# Mutating a minibinder against a bacterial acyl-CoA thioesterase

An isoleucine on a strand of this bacterial acyl-CoA thioesterase offered a binder two things at once: a hydrophobic side chain to cover and a backbone open to hydrogen bonding. Every structure and outcome described here was predicted, and none was measured.

Target sequence: MWATDAASKALGMEIEDVGPGSARVSMRVREDMVNGWDICHGGLIATLADSTFAVACNSHGGVTVASGFQIDFLEPARLGDVLVAEAREVVLRGRSGIYDVTVRRGDTVIAEFRGRSRTVKETS

Starting binder, 63 residues: SKKERLVNFMKSLERIFIKNPKDREEFKKFLKEFVEENPDEDLTYSDYIKFFKKFMRKLEKNQ

Co-folded model of the target and the binder:
């Protein structure tokens, strides 16, 4: 729900770096992002990864959407953590792309994400 | 063109990060001005990202 209402700004996401097919985005885990155990909701981690994927797959200038993704949560993220998502282009073939996003707290991998993209409007 | 690709990328960032219709209209105005102020320069991803971040900080202050 939060992701839909200017979610990236509302969640405090900051673009750290961008290149062709790549992006790095950070987010601090706030009190309004955790459950009663101070563990960050997995959906918000997925939103961070998805936003980072979206930046990367649109970096070539076409209009590109997700056709699907999967995420695996490897470690909990907790109140006060700074999460850094790094997207990298695995392959781009015609209109289809595959992107991996790794979400980390420091050296600890929090989640691994793979997104499949489809370009629905090319740059002229 | 490279310029067109980067401008289109900014439109994608708008859609990803900016939902409020008034803020989107303001972004479009600022992007147009940014492009017009740099007509002969080969601006990079970094230049456009600096522009985008500056705009986003402006939105935070106005709220």
């Amino acid at each position: 729900m939060w992701a839909t209402d200017a979610a990236s700004k509302a969640l405090g996401m900051e673009i750290e770096d961008v290149g062709p097919g790549s992006a790095r985005v950070s987010m601090r885990v706030r009190e309004d992002m955790v459950n009663g155990w101070d563990i960050c909701h997995g959906g918000l981690i997925a939103t961070l990864a998805d936003s980072t994927f979206a930046v990367a797959c649109n970096s070539h200038g076409g209009v590109t959407v997700a056709s699907g993704f999967q995420i695996d949560f490897l470690e909990p993220a907790r109140l006060g953590d700074v999460l850094v998502a790094e997207a990298r282009e695995v392959v781009l073939r015609g209109r289809s792309g595959i992107y991996d996003v790794t979400v980390r707290r420091g050296d600890t991998v929090i989640a691994e994400f793979r997104g499949r993209s489809r370009t629905v409007k090319e740059t002229s | 063109s490279k310029k067109e690709r980067l401008v289109n990328f900014m439109k994608s960032l708008e859609r990803i990060f900016i939902k409020n219709p008034k803020d989107r209209e303001e972004f479009k105005k600022f992007l147009k001005e940014f492009v017009e102020e740099n007509p002969d320069e080969d601006l990079t991803y970094s230049d456009y990202i600096k522009f985008f971040k500056k705009f986003m900080r402006k939105l935070e202050k106005n709220q």

That isoleucine, Ile15, formed a nonpolar patch with target Val18, Ala54 and Val55. The binder covered it with Phe9, Leu13, Ile16 and Phe17 from helix 1, and Tyr45, Ile49 and Phe52 from helix 3. Each variant was made from the best design so far, called the reference, and compared with it.

## F17Q

Binder Phe17, in helix 1, lay against target Ser8, Ile15 and Val55. In predicted binding, the F17Q variant underperformed the reference. Glutamine only grazed target Asp5, Ser8 and Ile15, suggesting that a polar amide was a poor substitute for a ring on this greasy surface.

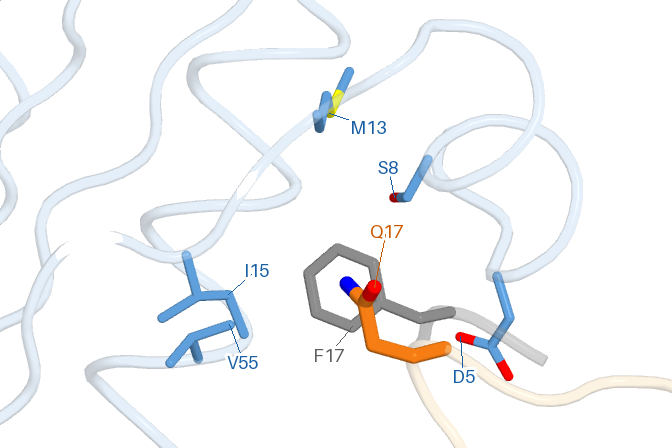
F17Q near target Ser8, Ile15 and Val55, with the old side chain gray, the new one orange and target residues blue. The close-ups each come from a single predicted structure, whose polar contacts are dashed; some don't hold up in repeat predictions, and the text doesn't count them.

## R5E+L13M+F52E

Binder Arg5 touched target His60 and Thr123, while binder Leu13 and Phe52 shared target Ile15, the leucine also reaching Val55. The modelled complex bearing R5E+L13M+F52E was likely far looser than with the reference. No reliable pose emerged. Placing a carboxylate against the isoleucine may have been costly, but the three effects could not be separated.

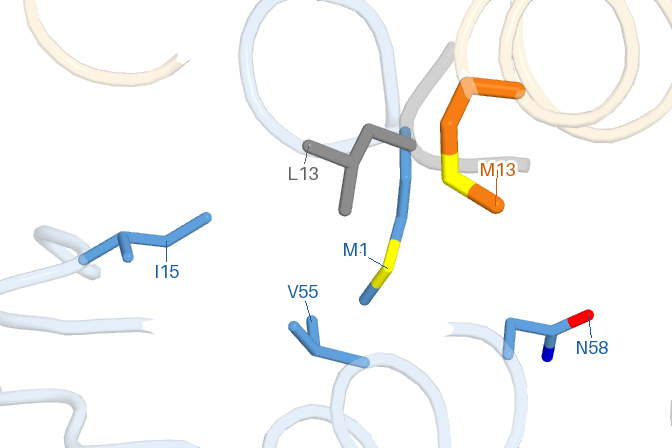
L13M beside target Ile15, Val55 and Asn58.

## N8Q+S12E+I49M

In binder helix 1, Asn8 hydrogen-bonded to the backbone of target Gly61, and Ser12 to target Asn58. In helix 3, Ile49 rested on target Val18. Compared with the reference, the binder carrying N8Q+S12E+I49M showed a large loss of predicted affinity. Its placement was uncertain, though the longer polar side chains may have overshot their partners.

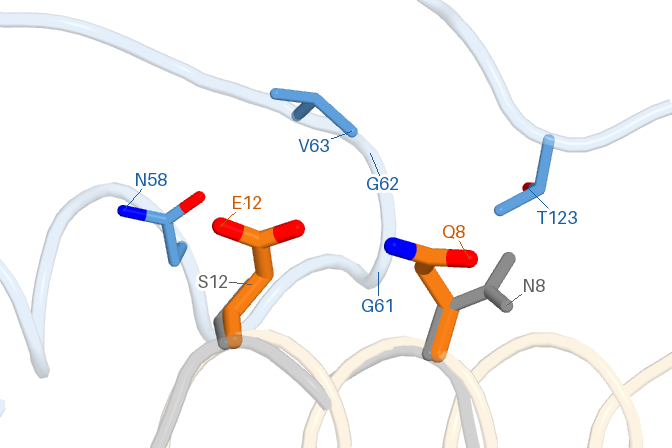
N8Q and S12E near target Asn58, Gly61 and Thr123.

## F17I

This mutation put a branched hydrophobic side chain where binder Phe17 met target Ser8, Ile15 and Val55. With F17I, the binder ended up binding worse in the prediction. Isoleucine merely brushed target Thr4, Ser8 and Ile15. Binder Leu13 also lost target Ile15, and binder Ile16 lost target Val55. Hydrophobicity alone was apparently insufficient without the ring's reach.

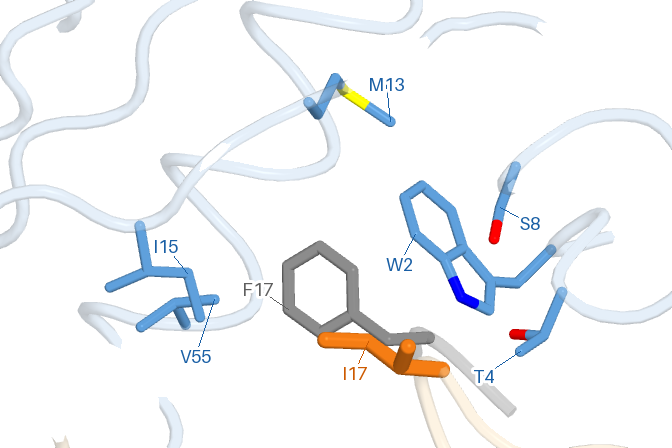
F17I with target Thr4, Ser8, Ile15 and Val55.

## I16M

Binder Ile16, in helix 1, sat on the target helix at Ala54 and Val55. With I16M present, the binder's hold was expected to tighten, and this variant became the reference. Methionine kept both contacts and added target Asn58, probably because its long, flexible chain could stretch along the helix. The gain came even though binder Lys53 lost its hydrogen bond to the backbone of target Ile15.

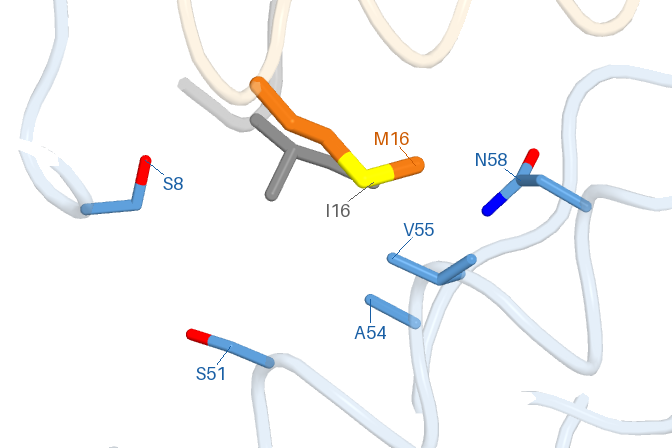
I16M beside target Ala54, Val55 and Asn58.

## N8Q+F17G+I18L

Binder Asn8 touched target Gly61, and binder Phe17 covered target Ser8, Ile15 and Val55. Ile18, in the following loop, had no lasting contact. Computationally, the binder carrying N8Q+F17G+I18L bound very unfavorably compared with the reference. It could not be placed confidently. Glycine was a plausible culprit, since it removes the ring and tends to destabilize helices, but it was not tested alone.

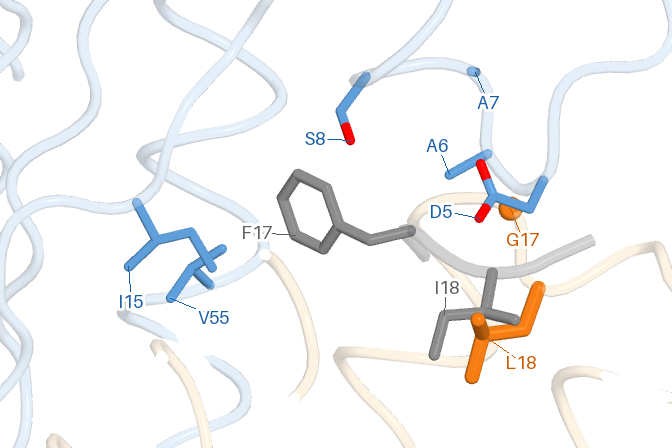
F17G and I18L, laid onto the reference pose, near target Ala6, Ser8, Ile15 and Val55.

## I49H+F52Y+L59F

In binder helix 3, Ile49 contacted target Ile15 and Val18, Phe52 contacted target Ile15, and Leu59 had no steady partner. The I49H+F52Y+L59F variant's predicted binding fell short of the reference.

His49 hydrogen-bonded to the backbone of target Ile15 and lay along the strand from there to Val18. Tyr52 kept the old ring's contact, and Phe59 gained none. Meanwhile, binder Tyr45 lost target Val18, and binder Lys53 lost a hydrogen bond to the backbone of target Glu16. Added polarity over the patch and disturbed neighbors may have outweighed the new bond.

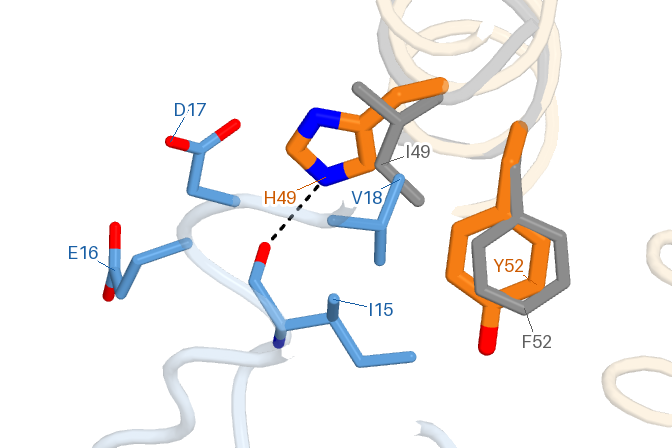
I49H and F52Y beside target Ile15, Glu16, Asp17 and Val18.

## L13A+M16W+F17V

Binder Leu13, Met16 and Phe17 converged from helix 1 on target Val55, and between them also covered Ser8, Ile15, Ala54 and Asn58. The complex bearing L13A+M16W+F17V was predicted to be much looser than with the reference. No dependable pose was found. Shrinking two side chains while enlarging a third probably spoiled the fit, although all remained hydrophobic.

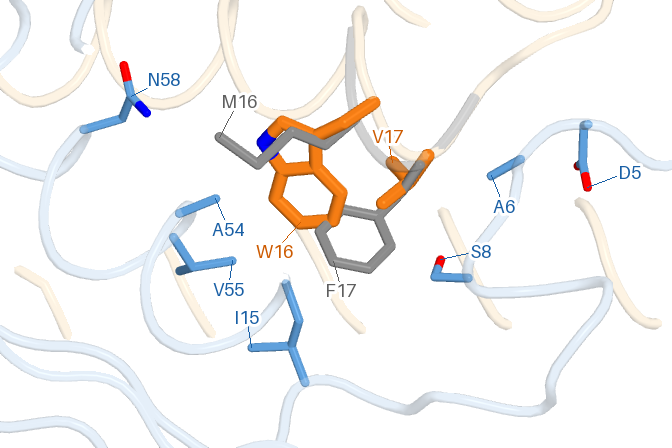
M16W and F17V, laid onto the reference pose, near target Ile15, Ala54 and Val55.

## R5S+M16Y+N20I

Binder Arg5 lay against target His60 and Thr123, and binder Met16 against target Ala54, Val55 and Asn58. Asn20, in the binder's loop, made no regular contact. Relative to the reference, R5S+M16Y+N20I brought a large loss of computed affinity. The binding geometry was unresolved. A rigid tyrosine might not fit where methionine could bend, though either other mutation could have contributed.

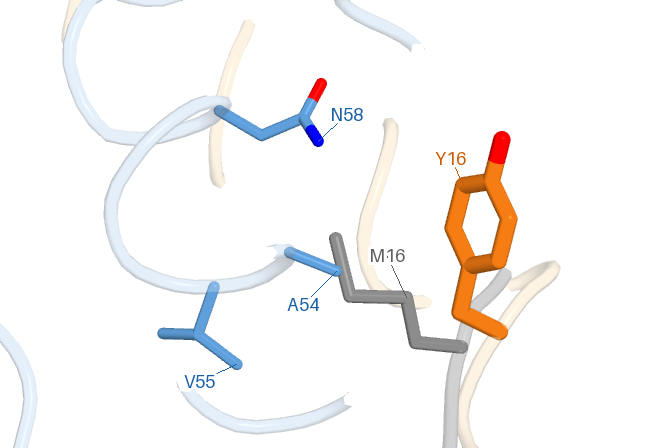
M16Y, laid onto the reference pose, beside target Ala54, Val55 and Asn58.

## S12T

Binder Ser12, in helix 1, rested against target Asn58. As for S12T, the modelled binder ended up binding worse. Threonine kept that contact, but binder Met16 exchanged target Asn58 for Ser51, and binder Ile49 lost target Ile15. The extra methyl group may have nudged the binder out of place, a cost that a new backbone hydrogen bond between binder Ser1 and target Ser124 apparently did not repay.

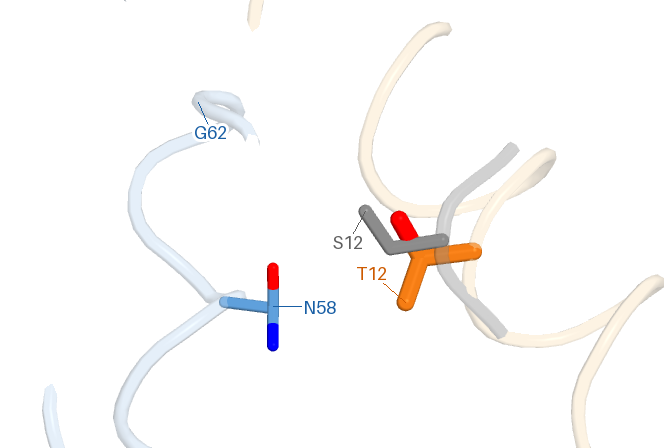
S12T near target Asn58 and Gly62.

## S12R+L13K+N20D

Binder Ser12 met target Asn58, binder Leu13 met target Ile15 and Val55, and the loop's Asn20 had no steady partner. With S12R+L13K+N20D present, the binder's hold was expected to loosen greatly. There was no trustworthy pose to inspect, but arginine could have crowded the serine's space, and lysine would have brought a charge onto the nonpolar patch.

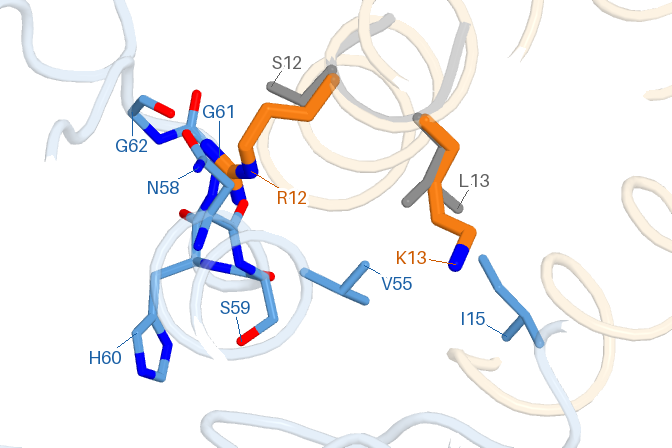
S12R and L13K, laid onto the reference pose, near target Ile15, Val55 and Asn58.

## R5M

Binder Arg5, early in helix 1, leaned on the target loop residues His60 and Thr123. Computationally, the R5M binder bound comparably to the reference, which stayed unchanged. Methionine retained only His60, while binder Asn8 gained a hydrogen bond to target Thr123. The positive charge therefore seemed dispensable.

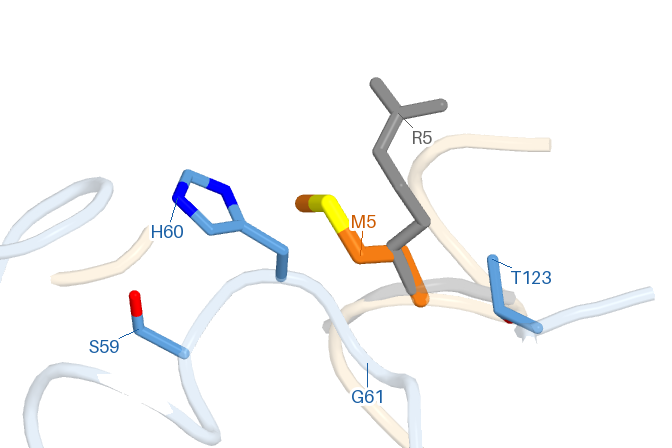
R5M beside target His60 and Thr123.

## R5M+K19P+K53R

Binder Arg5 touched target His60 and Thr123, and Lys19, in the binder's loop, touched target Ala6. From helix 3, Lys53 hydrogen-bonded to the backbone of target Glu16. In predicted binding, R5M+K19P+K53R outperformed the reference, and all three mutations were carried forward alongside I16M.

Met5 kept target His60, and Pro19 reached both Ala6 and Lys9 on the target. Arg53 hydrogen-bonded to the backbone of target Ile15 and formed a salt bridge with target Glu16. Because R5M alone had been neutral, the gain plausibly involved proline stiffening the loop, arginine's broad guanidinium group serving two partners, or both.

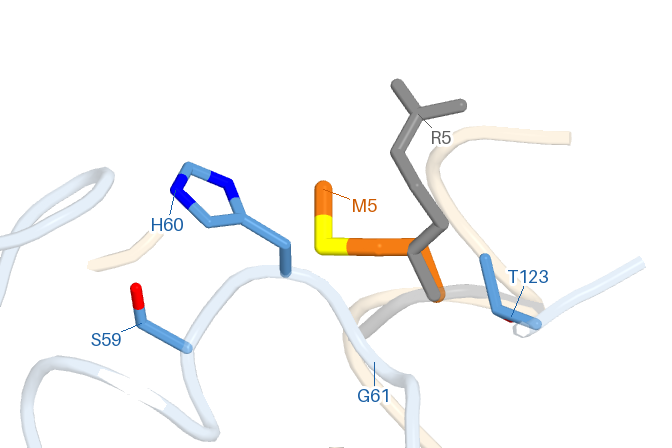
R5M in the triple variant, near target Ser59, His60, Gly61 and Thr123.

## E60D

Binder Glu60, in helix 3, lay near another negative charge, target Glu14. The modelled complex bearing E60D was likely no different in tightness from the reference, and the mutation was not kept. Aspartate formed a salt bridge with target Lys9 but remained close to Glu14. Lingering repulsion, or competition from water, may have limited the bridge's value.

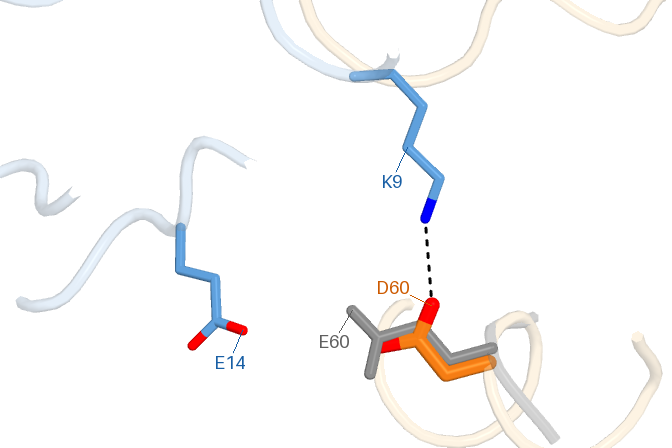
E60D with target Lys9 and Glu14.

## M5R+P19I+R53F

Binder Met5 touched target His60, binder Pro19 touched target Ala6 and Lys9, and binder Arg53 bonded to target Ile15 and Glu16. Compared with the reference, M5R+P19I+R53F showed a large loss of predicted affinity.

Arg5 contacted only target Thr123, and Ile19 only target Lys9. Phe53 lay across target Ile15, Glu16 and Asp17 without either polar bond. Binder Leu13 and Ile49 also lost target Ile15, and binder Tyr45 lost target Val18. A nonpolar ring probably suited this acidic stretch poorly, though its effect was not isolated.

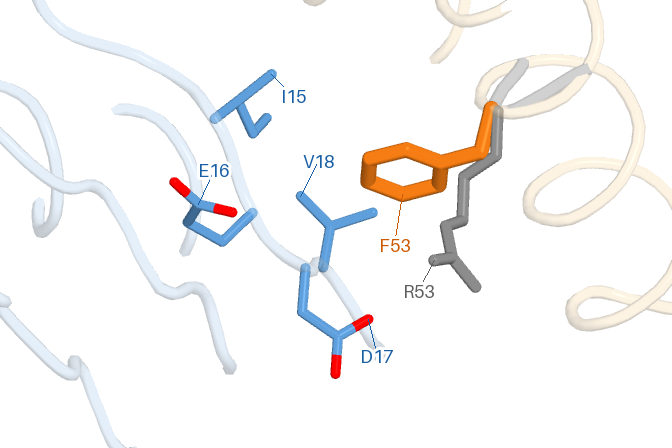
R53F near target Ile15, Glu16 and Asp17, with the old binder laid onto the new pose.

## E37A

Binder Glu37, in helix 2, had no persistent contact with the target. With E37A, the binder was predicted to bind about as well as before, so the reference stood. Alanine made no steady contact either, as one would expect away from the interface.

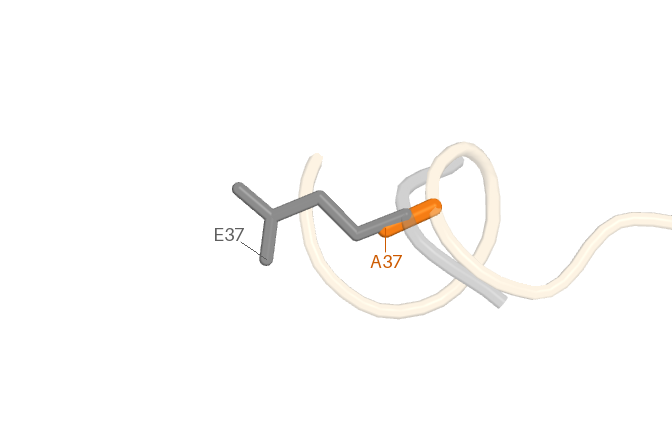
E37A, with no target residue close enough to be drawn.

## The design and its target

The best design carried R5M+I16M+K19P+K53R. It was predicted to bind far better than the starting binder, and its interface was modelled with confidence.

Final sequence: SKKEMLVNFMKSLERMFIPNPKDREEFKKFLKEFVEENPDEDLTYSDYIKFFRKFMRKLEKNQ

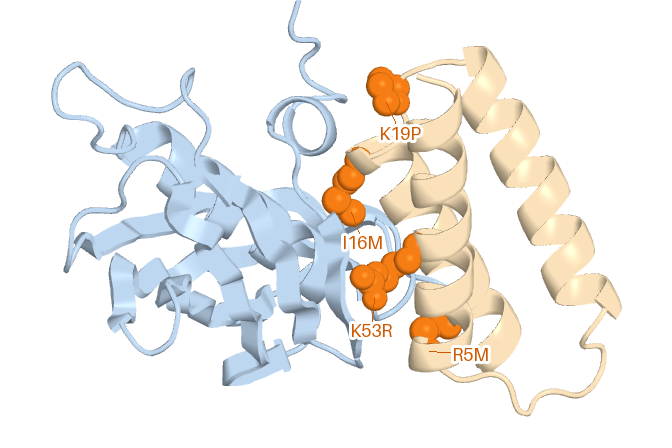
The final complex, with the target pale blue, the binder pale orange and side chains that differ from the start as orange spheres.

The predictions favored close hydrophobic coverage of target Ile15, Val18 and Val55 by binder Phe9, Leu13, Phe17, Tyr45, Ile49 and Phe52, although Phe9 and Tyr45 were never varied. Single mutations gave the clearest preferences: an aromatic ring at binder position 17, a flexible methionine at 16 and a small serine at 12. Proline at 19, beside target Ala6 and Lys9, and arginine at 53, facing the strand backbone and target Glu16, were favored in combination. Positions 5, 37 and 60 tolerated the single mutations tried.

The predictions argued against a smaller or polar side chain at 17 and against branching at 12. Less certainly, because those mutations came in groups, they also disfavored bulky rings at 16, a nonpolar ring at 53, and charged or polar groups at 13, 49 and 52, where the binder closed around target Ile15.